The starting design was a 63-residue minibinder that laid two helices against a bacterial enzyme of the catechol 2,3-dioxygenase-like lactoylglutathione lyase family.

Target sequence: MLGNANATPMIAVEELDRARRFYTDVLGAREVGSVGEEVVNLQTGDTRFDIYRSQYAGTNKATALTFSVDDVEAEAAELKGKGIAFEHYDMDGLERQGDVYVAEGMKTAWFKDPDGNILSLIEG

Starting binder: MSEEERREIERAIRRYERIMRKLQRVYRRLEERGNHEGAVLIRDLIAPYQALKERYQRALREQ

Co-folded model of the target and the binder:
């Protein structure tokens, strides 16, 4: 049964080394392995995921990863200090306070990796 | 689990339910106004909150 199998999420990137530096140096993911010059194995918290080289990188407009954090405002400020420019979408029904969207005890923020993959923060 | 821990878990579950109801309303409004890219991003948030809620619900059942 696949319900007992390990699964690895895969994120397409155009330039592997650039993406590797982003995920490790900017986001703080741990590199736990690699496969040649094609795949980098990463970990954040208890989650393993891979980035891999693909010509189709950056074509998905859906969220690729969501990070559950204790304090979205603090994480967003830290990432901004490392050069991340947060996305500002027109979200009728959500108030934006700086880089963070807020509503009814909810806080979230969106940004992109260098290849345009959409990443988000929520307070978990 | 202590009674205080149980009440805190129950409060968290209710909070996630409120957040998901709000996100559903925002999603519908964005779709009605033709903002499909924004709508997708809002919809993408619902699953993580549902997962957080289900983890807390499981903790209550296992008591």
């Amino acid at each position: 049964m696949l319900g007992n199998a390990n699964a690895t999420p895969m994120i397409a990137v155009e330039e592997l080394d650039r993406a590797r530096r982003f995920y490790t140096d900017v986001l703080g993911a741990r590199e736990v392995g690699s496969v040649g010059e094609e795949v980098v194995n990463l970990q954040t918290g208890d989650t393993r995921f891979d980035i891999y080289r693909s010509q189709y990188a950056g074509t998905n407009k859906a969220t690729a990863l969501t990070f559950s954090v204790d304090d979205v405002e603090a994480e967003a400020a830290e990432l901004k200090g490392k050069g991340i420019a947060f996305e500002h979408y027109d979200m009728d029904g959500l108030e934006r306070q700086g880089d963070v969207y807020v509503a009814e005890g909810m806080k979230t923020a969106w940004f992109k990796d260098p290849d345009g993959n959409i990443l988000s923060l929520i307070e978990g | 689990m202590s009674e205080e821990e149980r009440r805190e878990i129950e409060r968290a579950i209710r909070r996630y339910e409120r957040i998901m109801r709000k996100l559903q309303r925002v999603y519908r409004r964005l779709e009605e106004r033709g903002n499909h890219e924004g709508a997708v991003l809002i919809r993408d948030l619902i699953a993580p909150y549902q997962a957080l809620k289900e983890r807390y619900q499981r903790a209550l059942r296992e008591q």

All structures and binding effects here were computed by a prediction model, not measured at the bench.

Helix 1 ran along the target's D90 to L94 loop and its A103 to M106 segment, with binder arginines pairing with target D92 and E104. Helix 2 crossed the target's strands, setting binder L41, I42 and L45 against a hydrophobic patch around target W110, while binder D44 hydrogen-bonded to target T63. Each trial was built on and compared with the best design so far, called the reference.

### Trial 1: positions 19 and 22

I to A at position 19 and K to Y at position 22 left predicted binding about the same. The small alanine only grazed target M106, where isoleucine had rested. Tyrosine kept the lysine's contacts with target G93 and A103 and added E104, so a gain may have offset a loss. Neither substitution was kept.

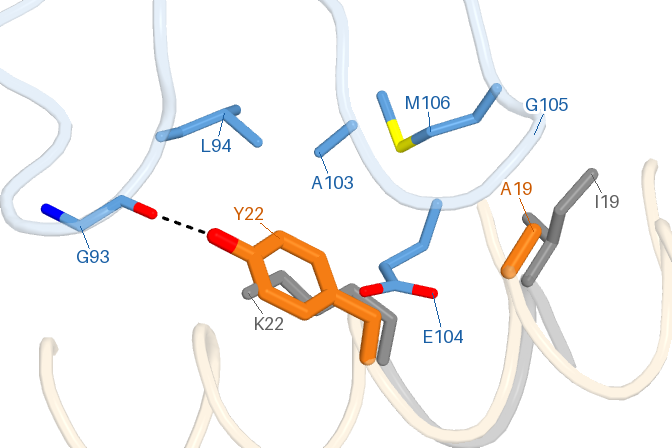
K to Y at position 22 and I to A at position 19, with old side chains gray, new ones orange, and target residues including G93, E104 and M106 blue. These views use one predicted model apiece and draw its polar contacts as dashes; the text goes by what most predictions agree on, which may be fewer bonds.

### Trial 2: position 40

V to I at position 40 made no appreciable difference to predicted binding. Both side chains leaned on target A62, and the extra carbon found no new partner. The starting design remained the reference.

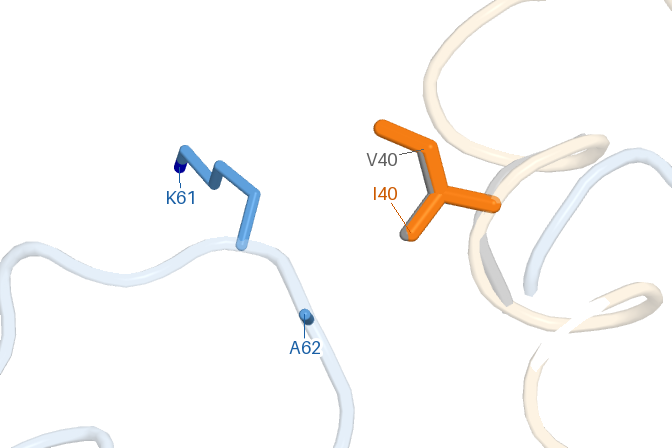
V to I at position 40, beside target K61 and A62.

### Trial 3: positions 18, 19 and 48

With R to E at position 18, I to W at position 19 and P to L at position 48, predicted binding held level. Tryptophan retained target M106, reached G105 and hydrogen-bonded to the E104 backbone. The new glutamate, however, put a negative charge near that same acidic residue, possibly cancelling a benefit. Leucine met target T66 as proline had. The set was dropped.

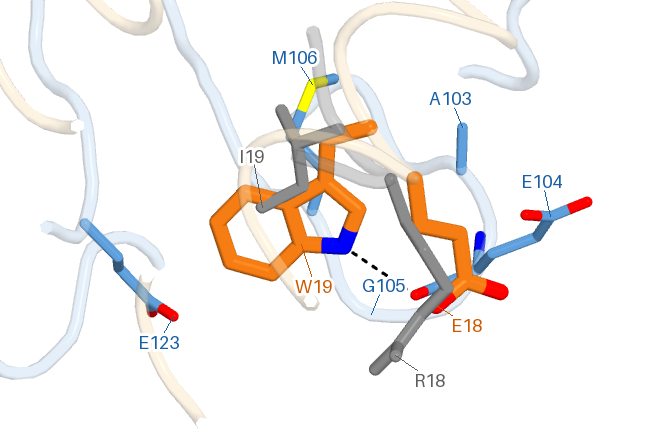
I to W at position 19 and R to E at position 18, near target E104, G105 and M106.

### Trial 4: positions 4 and 19

E to A at position 4 and I to Y at position 19 gave stronger predicted binding. Tyrosine lay against target G105 as well as M106 and hydrogen-bonded to the G105 backbone, while binder R15 and K22 lost their bonds to the target backbone. A ring with a polar tip suits a glycine loop, where the main chain is accessible. Position 4 had no steady contact either way, making tyrosine the likelier cause, though it was not tested alone. Both substitutions entered the reference.

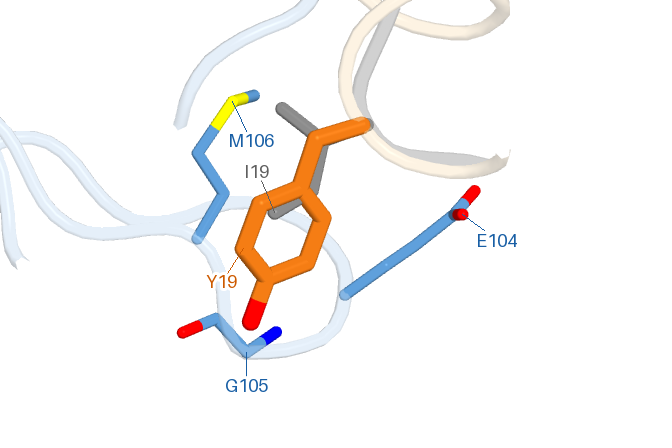
I to Y at position 19, with target E104, G105 and M106.

### Trial 5: positions 41, 49 and 52

L to W at position 41, Y to K at position 49 and L to N at position 52 made predicted binding far weaker. Tryptophan kept the leucine's target partners, Y89, M91, W110 and I118, and added K61, but the binder shifted and its Y19 lost the bond to target G105. Lysine gave up target M106, and asparagine let go of G124. Crowding at position 41 and lost hydrophobic cover were both plausible causes. The reference stood.

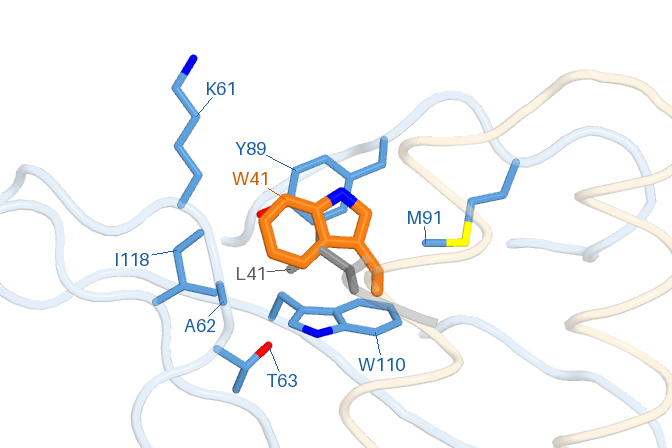
L to W at position 41, among target K61, Y89, M91, W110 and I118.

### Trial 6: positions 9 and 26

After I to V at position 9 and V to I at position 26, predicted binding was essentially unchanged. Position 9 stayed off the interface, while the larger residue at 26 reached target L94 in addition to G93. The salt bridge to target E104 passed from binder R25 to K22, suggesting a reshuffle with little net gain. Neither substitution was adopted.

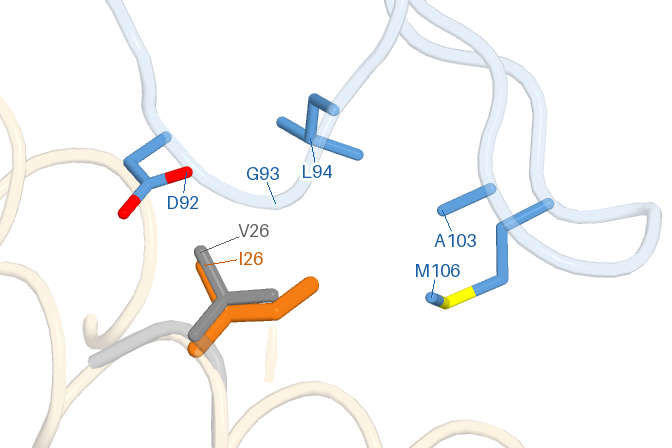
V to I at position 26, by target D92, G93 and L94.

### Trial 7: positions 19 and 30

Y to Q at position 19 together with L to K at position 30 weakened predicted binding sharply. The model could not place the binder reliably, leaving no new contacts to interpret. The pair removed the ring lying on target G105 and M106 and put a charge where leucine had met target M91 and D92. Either could have hurt, and both were discarded.

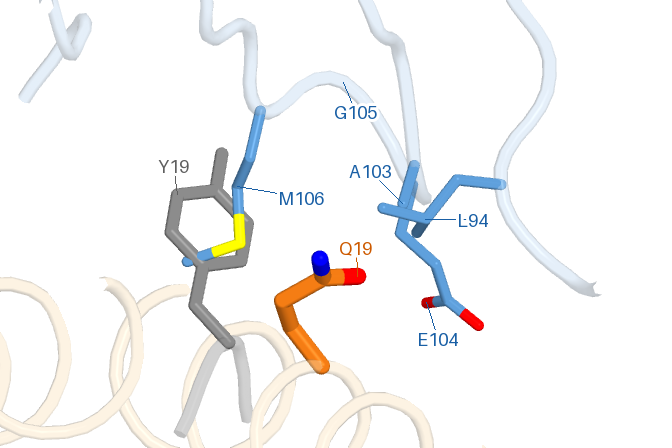
Y to Q at position 19, with target E104, G105 and M106.

### Trial 8: position 22

K to M at position 22, on its own, strengthened predicted binding. Methionine preserved the lysine's contacts with target A103 and M106 and also settled against E104. A flexible, uncharged chain probably suited the nonpolar surface of A103 and M106 better than one ending in a charge. Although binder R29 lost its salt bridge to target D92, this design became the reference.

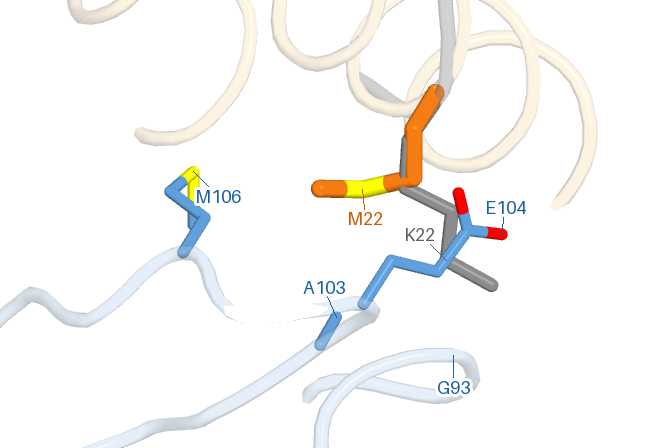
K to M at position 22, alongside target A103, E104 and M106.

### Trial 9: positions 33, 41 and 42

Combining R to Y at position 33, L to V at position 41 and I to M at position 42 produced far weaker predicted binding. No trustworthy arrangement of the complex emerged. In the reference, arginine had paired with target D92, and the other two residues had covered target M91 and W110. Losing the charge or disturbing that hydrophobic fit might explain the drop. None was retained.

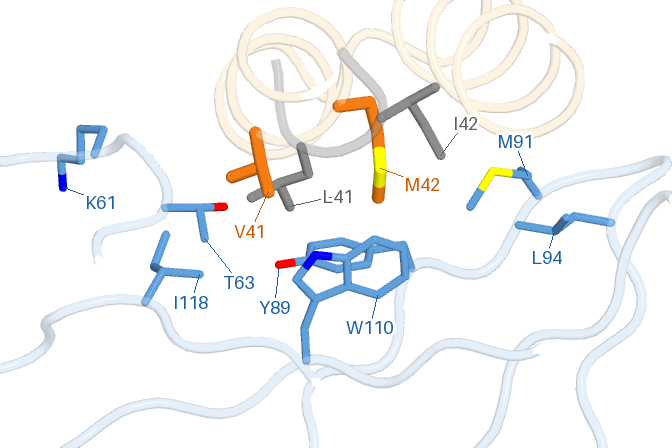
L to V at position 41 and I to M at position 42, with target Y89, M91, W110 and I118.

### Trial 10: positions 22, 29 and 44

With M to V at position 22, R to L at position 29 and D to W at position 44, predicted binding became much weaker. The shorter valine touched target E104 but lost A103 and M106, while leucine still met target D92. Tryptophan found no steady partner, forfeiting the aspartate's hydrogen bonds to the side chain and backbone of target T63. That polar anchor looked like a costly loss, though position 22 may have contributed too. The reference was unchanged.

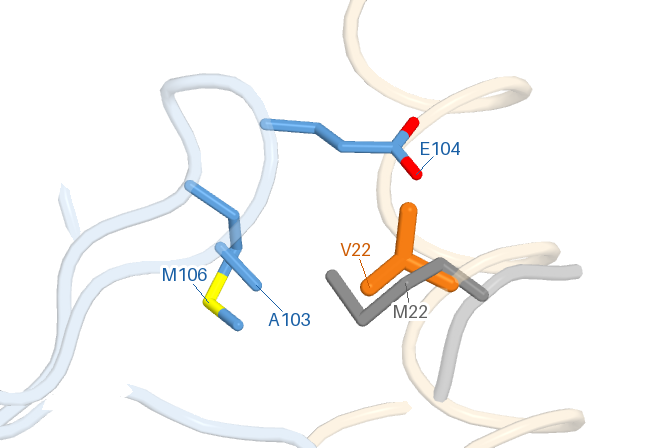
M to V at position 22, near target A103, E104 and M106.

### Trial 11: positions 19, 33 and 42

Y to F at position 19, R to L at position 33 and I to L at position 42 caused a large fall in predicted binding. Lacking the hydroxyl, phenylalanine made no hydrogen bond to target G105 and sat against A103, E104 and M106, while binder M22 and L23 both lost target M106. Position 33 gave up its salt bridge to target D92, and position 42 its contact with target L94. The hydroxyl may have helped position helix 1, but these effects could not be separated. All three were rejected.

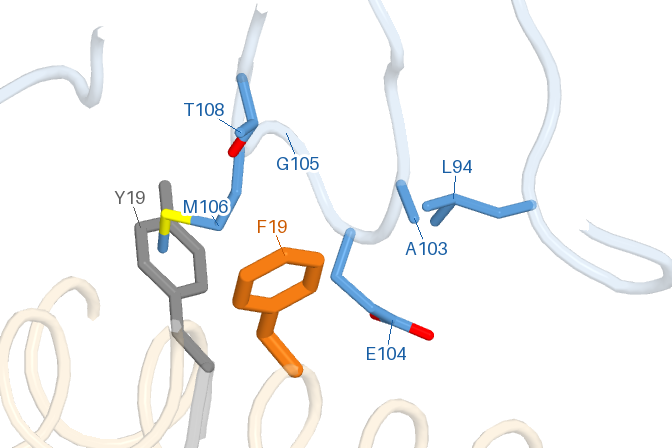
Y to F at position 19, with target A103 through M106.

### Trial 12: positions 3, 40 and 48

E to P at position 3, V to I at position 40 and P to A at position 48 yielded stronger predicted binding. The contacts offered little explanation. Position 3 stayed off the target, isoleucine met target A62 as valine had, and alanine only brushed target T66 and I122. Binder R29 regained its bridge to target D92, while binder I42 lost target L94 and W110.

Removing a proline might have relaxed helix 2, although the set containing leucine there brought no gain in trial 3. Isoleucine at 40 had also been neutral alone in trial 2. All three substitutions were carried forward, with the credit unresolved.

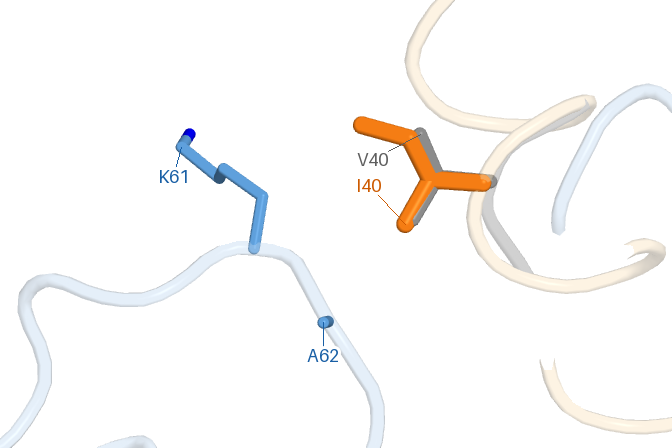
V to I at position 40, next to target K61 and A62.

### Trial 13: position 49

Y to F at position 49 left predicted binding much as it was. The ring still covered target M106 and I122, suggesting that this hydroxyl was dispensable, although binder L23 slipped off target M106. Tyrosine stayed in the reference.

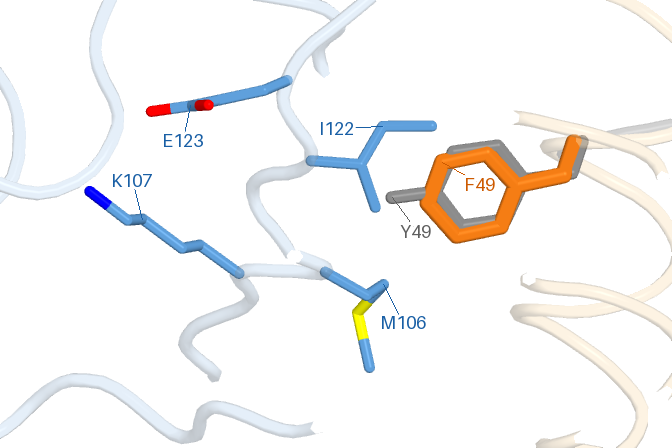
Y to F at position 49, beside target M106 and I122.

### Trial 14: position 16

For Y to F at position 16, predicted binding was comparable to the reference. Either ring rested on target G124, apparently needing no hydroxyl. Binder E37 lost its salt bridge to target K61 without evident cost. The substitution was not kept.

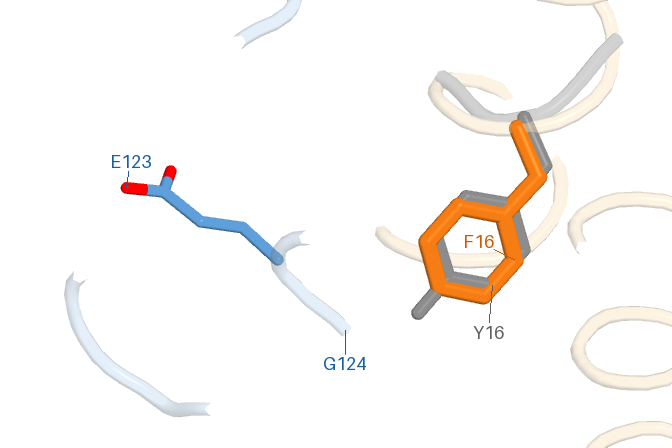
Y to F at position 16, by target E123 and G124.

### Trial 15: positions 33 and 63

R to Q at position 33 and Q to N at position 63 had little effect on predicted binding. Glutamine lay against target D92 and replaced the salt bridge with a hydrogen bond, while the binder's terminal residue made no steady contact in either form. The reference stood.

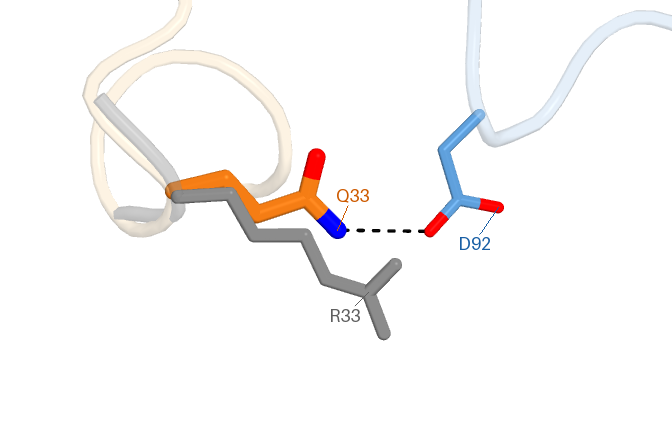
R to Q at position 33, with target D92.

### Trial 16: position 33

R to Q at position 33, now alone, again left predicted binding level. The same hydrogen bond to target D92 formed, implying that a neutral donor could stand in for the positive charge. Arginine was retained.

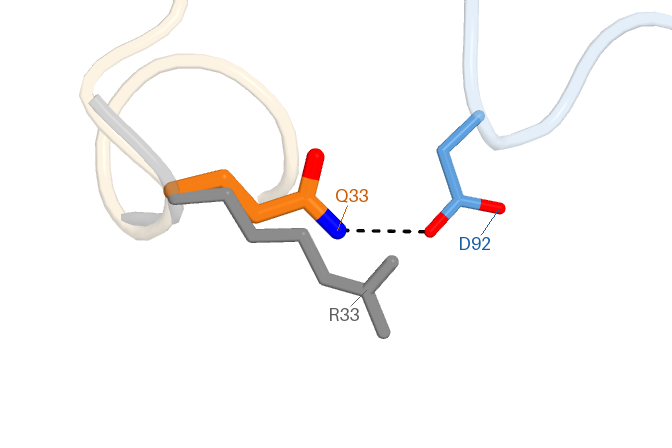
R to Q at position 33, shown beside target D92.

### Trial 17: positions 26, 42 and 57

V to I at position 26, I to V at position 42 and Q to E at position 57 scarcely moved predicted binding. Position 26 gained target L94, whereas the shortened residue at 42 loosened its contact with target M91 and only skimmed L94. Position 57 stayed clear of the target. This loop seemed tolerant of small changes in bulk, and none of the three was adopted.

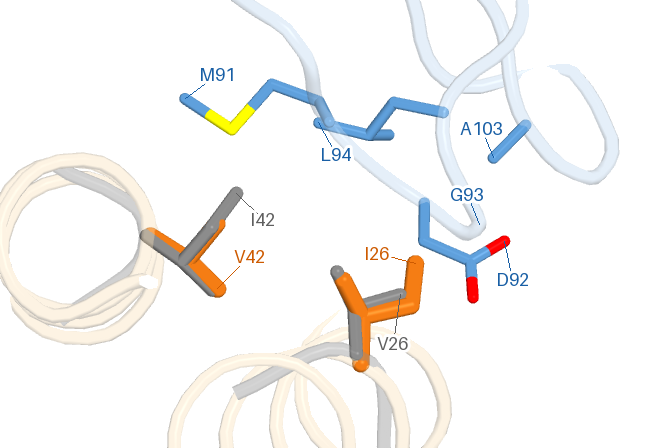
V to I at position 26 and I to V at position 42, around target M91, G93 and L94.

### Trial 18: positions 26, 33 and 49

Following V to T at position 26, R to K at position 33 and Y to F at position 49, predicted binding remained similar. Threonine traded target G93 for glancing contacts with D92 and L94. Lysine preserved the bridge to target D92, and phenylalanine behaved as in trial 13. Conserving the charge and the ring probably sufficed. The reference did not change.

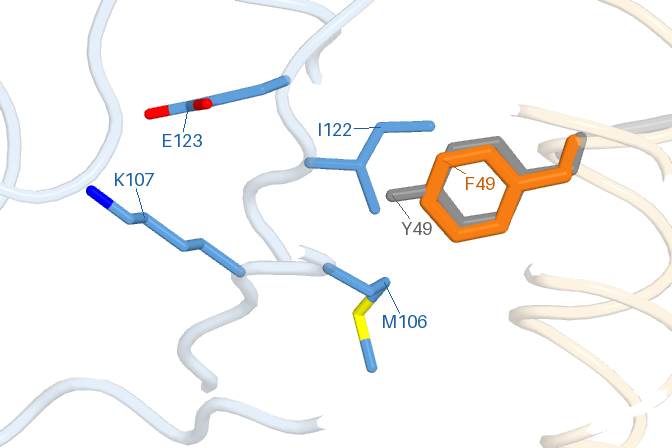
Y to F at position 49, near target M106, K107 and I122.

### Trial 19: position 55

R to K at position 55 was neutral for predicted binding. Neither side chain engaged the target steadily and the charge was conserved, so there was little reason for a shift. The substitution was left out.

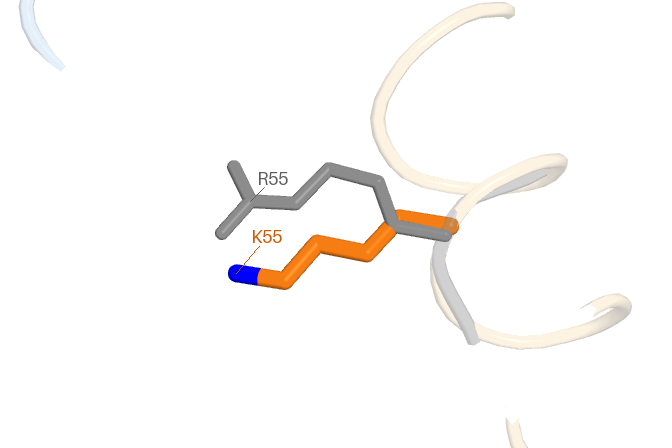
R to K at position 55, with no target residue close enough to draw.

### The best design

The design from trial 12 was the best overall, with far stronger predicted binding than the start. It carried E to P at position 3, E to A at position 4, I to Y at position 19, K to M at position 22, V to I at position 40 and P to A at position 48.

Final binder: MSPAERREIERAIRRYERYMRMLQRVYRRLEERGNHEGAILIRDLIAAYQALKERYQRALREQ

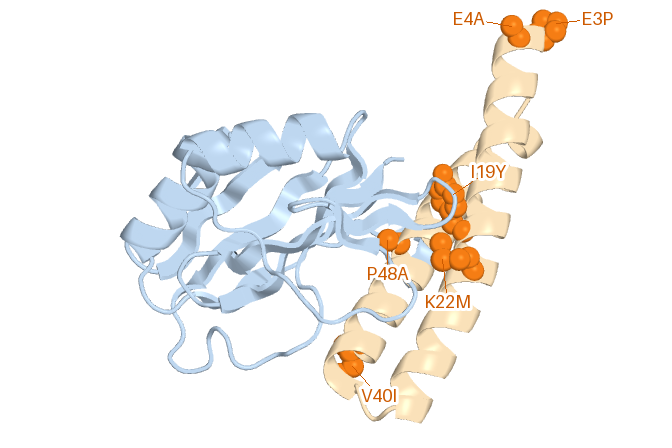
The whole final complex, with the target pale blue, the binder pale orange and side chains that differ from the start as orange spheres.

### What this target wanted

On helix 1, the predictions favored tyrosine at 19, bonded to the target's G105 backbone, and methionine at 22 against target A103, E104 and M106. Only the methionine was shown to help in isolation. Around target D92, they favored keeping binder R29, L30 and a hydrogen-bond donor at 33, where arginine, lysine and glutamine all served.

On helix 2, the best models kept leucines at 41 and 45 over the target's W110 patch, aspartate at 44 bonded to target T63, and an aromatic ring at 49 across target M106 and I122. Binder positions 16, 26, 40 and 42 tolerated some conservative substitutions.

The predictions disfavored combinations that resized binder L41, replaced its D44 with a bulky ring, removed its Y19 hydrogen bond or put lysine at the hydrophobic positions 30 and 49. Each of those changes came with others, so they marked likely risks rather than isolated causes.